A binder at this site on the Acinetobacter WYL domain-containing protein had to cover a patch of leucine, valine, isoleucine and tyrosine side chains, spread across helices and strands. It also had to accommodate nearby glutamines, charged residues and backbone groups, which are costly to bury without a hydrogen-bond partner.

Target sequence: MFRQPVVDRNAQQAIYEGLLQDKQIECVYRARVNQGEDRTYVLNPLALVQKGAVIYLICTRHDKTEVQTFALHRFKSAKVLDSRALHPVNFDIDHYIDSGALGFRVDYNQPTESIQLTLTMTEQTAKTFYESQLSKDQTITPLEENIVEVSATVPFTSQLVWWLRSFGKKLLHIEPVQVHNAVREIETENK

Starting nanobody (VHH) sequence: QVQLVESGGSLVQPGGSLRLSCAASGRTDSILITGWFRQAPGKEREFVAAIFNRGGVTNYADSAKGRFTLSRDNTKNTVYLQMNSLKPDDTAVYYCAASTIVRNPRKPGGQTYWGQGTQVTVSS

All structures and binding outcomes were computed predictions, and none was measured at the bench. Residues are numbered sequentially along each chain, not by an antibody scheme. Each trial edited the template, meaning the best binder up to that point.

## Trial 1: G55N

The binder bearing G55N was predicted to perform like the template. In CDR2, G55 had only grazed target Q12. The asparagine hydrogen-bonded to that residue, and the backbones of binder N55 and G56 bonded to target R9. The pose shifted, however: binder I33 and A50 replaced V57 against target Y16, and binder R54 lost its backbone bond to target Q12 and its contact with I55. Gains and losses may have cancelled, and the edit was not kept.

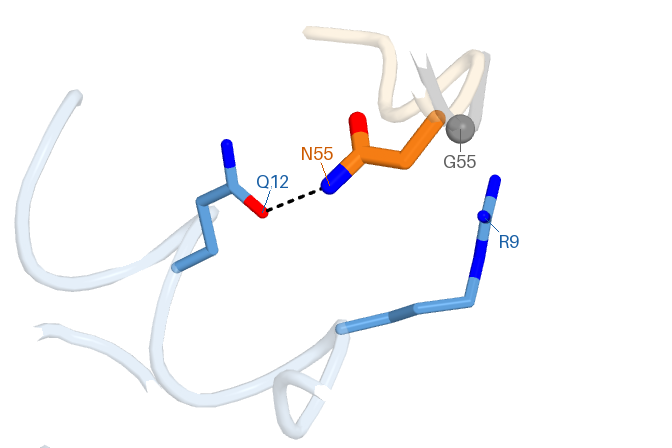
G55N beside target R9 and Q12, with the old binder laid onto the new pose (old side chain gray, new one orange, target residues blue). In every panel, a dashed line is a polar contact in that particular model; the text follows the consensus of the predictions, so the two can differ.

## Trial 2: R27N

Taken alone, the R27N variant was expected to bind about as tightly as the template. R27, in CDR1, had just brushed target Y108, and the shorter asparagine found no lasting partner. The arginine's reach and charge seemed to matter little here, and the template stayed unchanged.

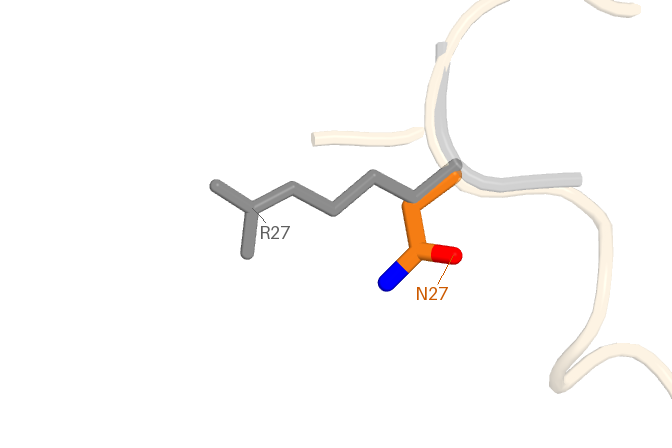
R27N, with the old binder laid onto the new pose and no target residue near enough to draw.

## Trial 3: L32V+R54L+G109L

L32V+R54L+G109L appeared to impair predicted binding severely. In the template, CDR1 residue L32 lay against target L48, V49, Q50 and I55. CDR2 residue R54 touched target Q4 and I55 and hydrogen-bonded with Q12 and A53, while G109 in CDR3 had no regular partner. The variant could not be placed reliably on the target, so its contacts were unknown. Shortening a packed leucine while removing arginine's polar tip was plausibly costly, but this trial could not apportion blame. The edits were dropped.

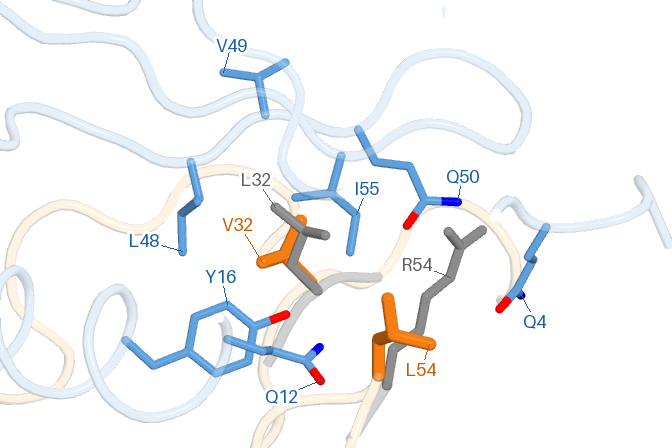
R54L and L32V laid onto the template's pose, with target Q4, Q12, Y16, L48, V49, Q50 and I55.

## Trial 4: V102L

Here V102L lowered predicted binding. In CDR3, V102 had rested on target L19 and formed a backbone-to-backbone hydrogen bond with target L48. Leucine preserved these and added packing against target L20 and L48, but binder L32 came away from target V49. The larger side chain may have crowded the fit along the target strand despite touching more of it. Valine stayed.

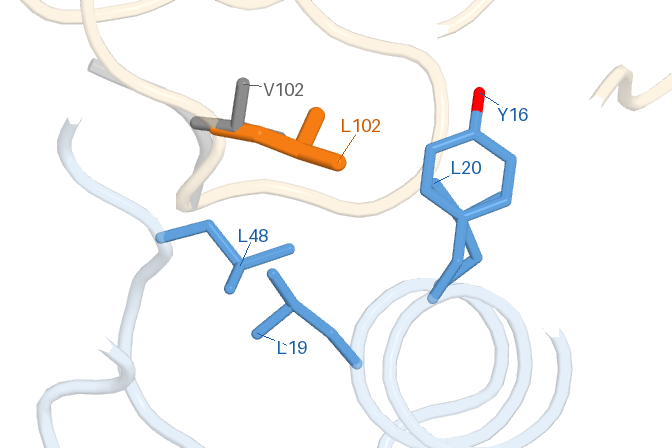
V102L among target Y16, L19, L20 and L48.

## Trial 5: R54L

The binder bearing R54L underperformed the template in the prediction. Leucine still touched target Q4, but the pose moved, and the contact with target I55 disappeared along with the hydrogen bonds to Q12 and the A53 backbone. Arginine pairs a long, flexible stem with a hydrogen-bonding tip, and leucine probably could not replace that combination. The edit was discarded.

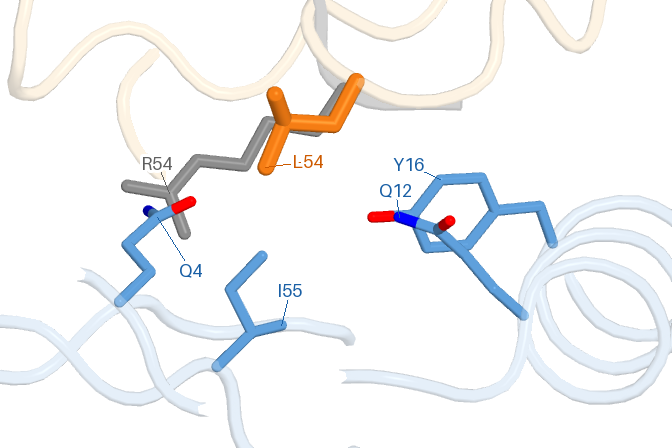
R54L with target Q4, Q12, Y16 and I55, the old binder laid onto the new pose.

## Trial 6: D29F+R103L+G109D

The D29F+R103L+G109D variant was expected to bind far less tightly than the template. The backbone of CDR1 residue D29 had bonded to target Q50, and CDR3 residue R103 had leaned on target I93, whereas binder G109 had no stable contact. No dependable model of the new complex emerged. Each edit changed a charge, but none was tested singly, so the cause remained open. None was kept.

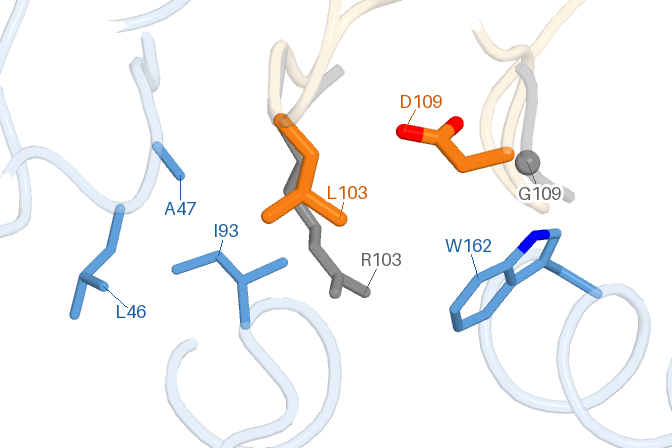
R103L and G109D laid onto the template's pose, near target L46, A47, I93 and W162.

## Trial 7: G55L

G55L appeared to weaken modelled binding. Leucine settled against target Q12, which glycine had hardly reached, but neighboring binder R54 lost its backbone hydrogen bond to that glutamine. G55N had lost the same bond while supplying new ones. Leucine's side chain could offer no polar compensation, which may explain the difference. Glycine was retained.

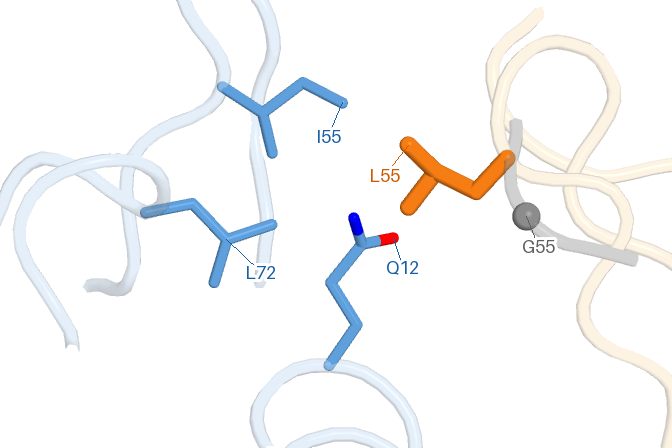
G55L with target Q12, I55 and L72.

## Trial 8: R54I

Here R54I reduced computed binding. Isoleucine maintained the backbone bond to target Q12 and the packing on I55, but gave up the contact with Q4 and the bond to the A53 backbone. Binder N59 also left target L20. Like leucine, this shorter, nonpolar side chain seemed to do only part of arginine's job, and it was not adopted.

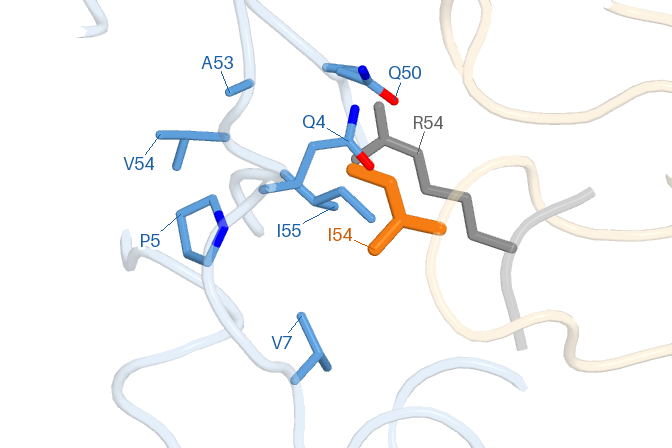
R54I with target Q4, P5, V7, Q50, A53, V54 and I55.

## Trial 9: N59A+V102T+Y113W

The binder bearing N59A+V102T+Y113W was predicted to underperform the template. In CDR2, A59 only skimmed target L20, where asparagine had packed. In CDR3, T102 held the backbone bond to target L48 but traded packing on L19 for L48, and position 113 made no lasting contact before or after. Binder T58 gained a backbone bond to target Q13, while binder R54 lost target I55. Poorer coverage of target L19 and L20 was one possible cause, though the edits were not separated. The template stood.

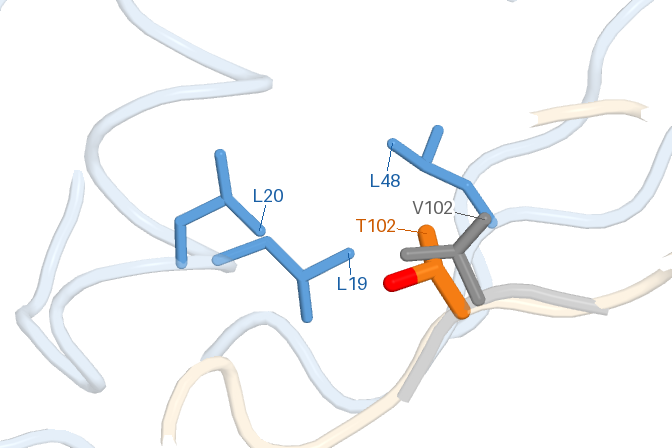
V102T beside target L19, L20 and L48.

## Trial 10: F52Y+N59D+I101L

The F52Y+N59D+I101L variant was expected to bind about as well as the template. In CDR2, Y52 kept phenylalanine's contacts with target Y16 and L48, reached L20 and hydrogen-bonded to the Y16 backbone. Binder D59 still met target L20, and binder L101 still met target V49 and I97, although binder R54 lost target I55. The similar-sized replacements largely preserved the packing, consistent with the level outcome. They were not carried forward.

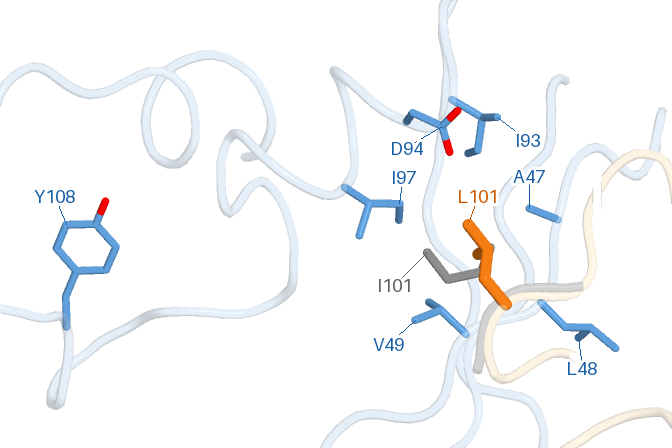
I101L with target A47, L48, V49, I93, D94, I97 and Y108.

## Trial 11: R54Y

R54Y appeared to impair binding in the model. The pose shifted, and tyrosine lay against target Q159, having lost all of arginine's partners. Binder Q111 picked up target Y108, while binder L32 lost target V49. An aromatic ring thus failed to replace arginine, as the aliphatic side chains had, again suggesting a need for flexible, polar reach. R54 remained.

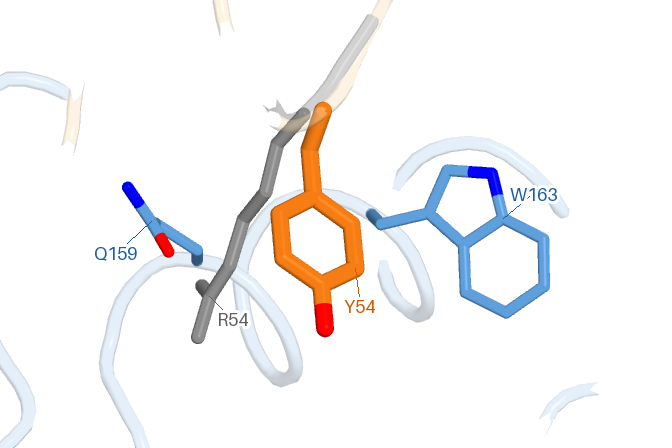
R54Y near target Q159 and W163, with the old binder laid onto the new pose.

## Trial 12: I101T+N104P+P108L

Here I101T+N104P+P108L raised predicted binding. Within CDR3, P104 packed against target L19 and D22, where asparagine had made no consistent contact. T101 only grazed target L48, V49 and I97, loosening isoleucine's hold on the latter two, and binder position 108 remained without a steady partner. Binder R54 gained a hydrogen bond to target Q4, and binder L32 lost target V49.

Proline may have helped by presenting a nonpolar ring and restricting the loop's backbone, but no variant isolated its effect. All three edits went into the new template.

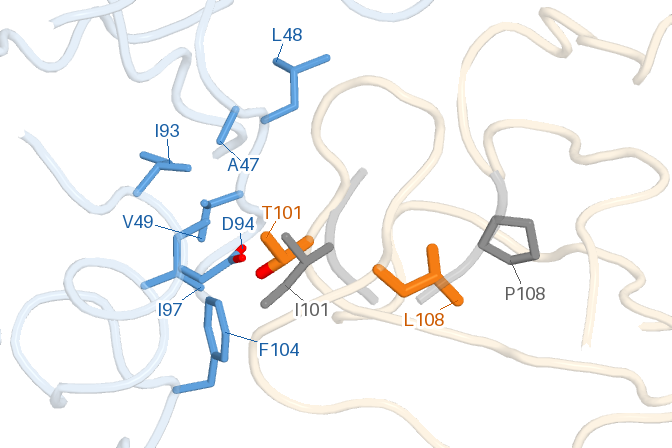
I101T and P108L with target A47, L48, V49, I93, D94, I97 and F104.

## Trial 13: F52Y+V57Y+K107Q

The binder bearing F52Y+V57Y+K107Q fell short of the new template in predicted binding. Binder Y52 touched target Y16, L20 and L48, just as F52 did in this template. Also in CDR2, V57 had covered target Q13 and Y16, whereas Y57 covered Y16, E17 and L20. CDR3 position 107 had no stable contact in either form. Binder R54 exchanged its hydrogen bond to target Q4 for a backbone bond to Y16, and binder R103 lost target A47. These changes did not single out a responsible edit, and the combination was dropped.

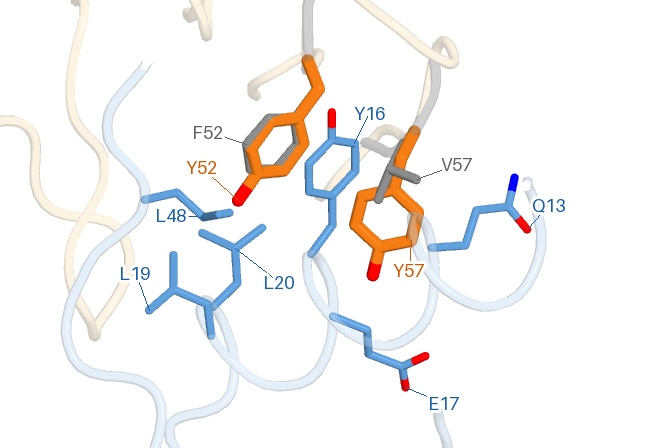
F52Y and V57Y with target Q13, Y16, E17, L19, L20 and L48.

## Trial 14: F52Y

Taken alone, the F52Y variant was predicted to bind far less tightly than the template. The ring still met target Y16, L20 and L48, and binder P104 gained target L46, so the contacts did not explain the drop. One possibility was that the added hydroxyl sat in nonpolar surroundings without a partner. In trial 10, where tyrosine was tolerated alongside other edits on the earlier template, it had bonded to the target Y16 backbone, and that bond was absent here and in trial 13. Phenylalanine stayed.

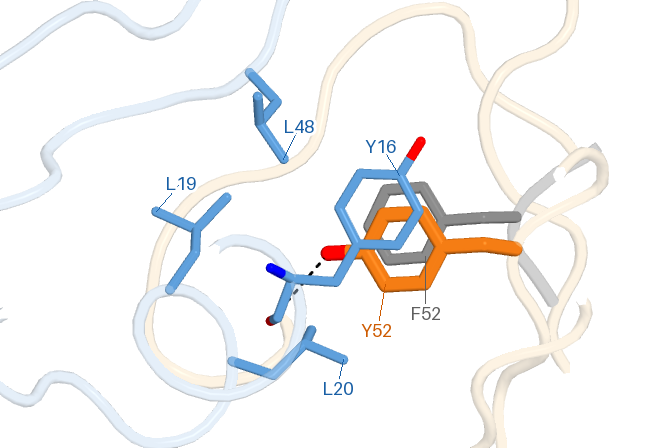
F52Y among target Y16, L19, L20 and L48.

## Trial 15: P105F

P105F appeared to weaken predicted binding. In this template, CDR3 residue P105 had no persistent target contact. Phenylalanine reached target D22, and binder V102 regained target L19, but binder R103 lost target A47. An acidic side chain is a poor match for a nonpolar ring, and removing proline may also have loosened the loop. The edit was set aside.

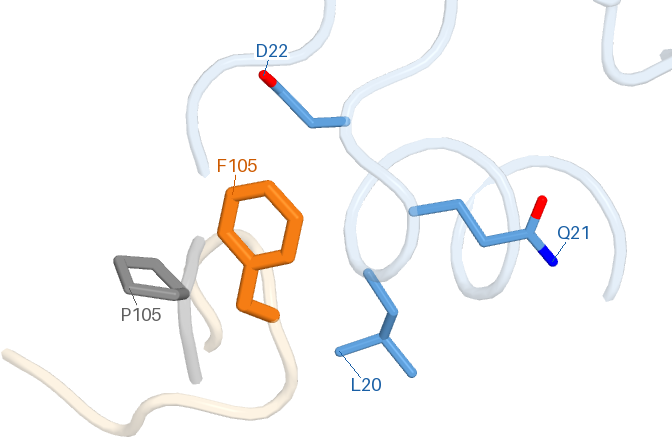
P105F beside target L20, Q21 and D22.

## Trial 16: V57Y

Here V57Y raised computed binding. Tyrosine kept valine's contacts with target Q13 and Y16 and extended along the helix to E17 and L20. The backbone bond from binder R54 moved from target Q12 to Y16. A broad ring with a polar rim probably suited this partly polar, partly hydrophobic surface. Together with trial 14, the result pointed to F52Y as the likely liability in trial 13. V57Y was kept.

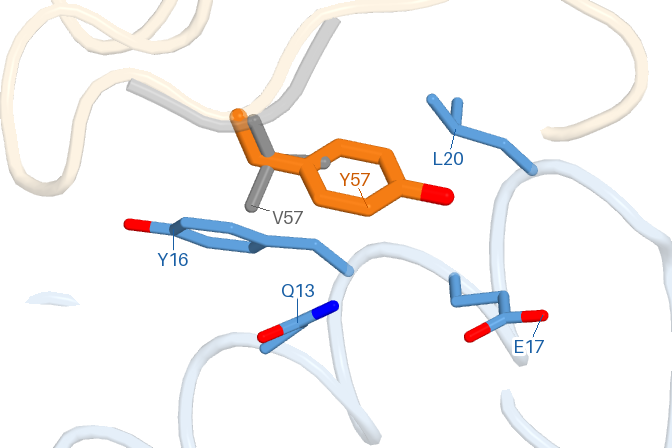
V57Y against target Q13, Y16, E17 and L20.

## The final design

The best design overall carried V57Y+I101T+N104P+P108L. It was predicted to bind far better than the starting nanobody, and its interface was modelled with confidence.

Final sequence: QVQLVESGGSLVQPGGSLRLSCAASGRTDSILITGWFRQAPGKEREFVAAIFNRGGYTNYADSAKGRFTLSRDNTKNTVYLQMNSLKPDDTAVYYCAASTTVRPPRKLGGQTYWGQGTQVTVSS

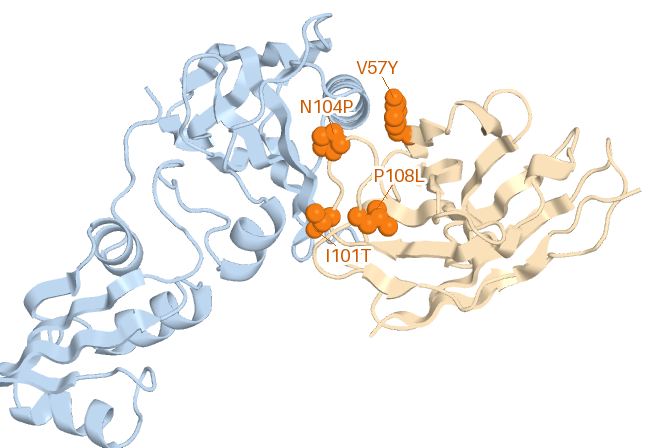
The whole final complex, with the target pale blue, the binder pale orange and the side chains changed from the start as orange spheres.

## What this target wanted from a binder

The predictions favored aromatic coverage of the target helix around Y16 and L20, with phenylalanine at binder position 52 and tyrosine at 57, supported by N59. At binder position 54 they favored arginine, which in the final model packed against target Q4 and I55 and hydrogen-bonded with Q4, P5 and Y16.

The target strand around L48 and Q50 was held by backbone hydrogen bonds from binder D29, T100 and V102, with nonpolar packing from binder L32. Compact valine was preferred to leucine at 102. The favored CDR3 carried T101, P104 and L108 as a set, with P104 against target L19 and D22. Beside it, binder R103 lay on target A47 and I93 and formed a salt bridge with D94.

The predictions disfavored leucine, isoleucine or tyrosine at binder position 54, leucine at 55, phenylalanine at 105 and, with the final CDR3, tyrosine at 52. Extra hydrophobic contact alone was an unreliable guide, since several edits that added it lowered predicted binding.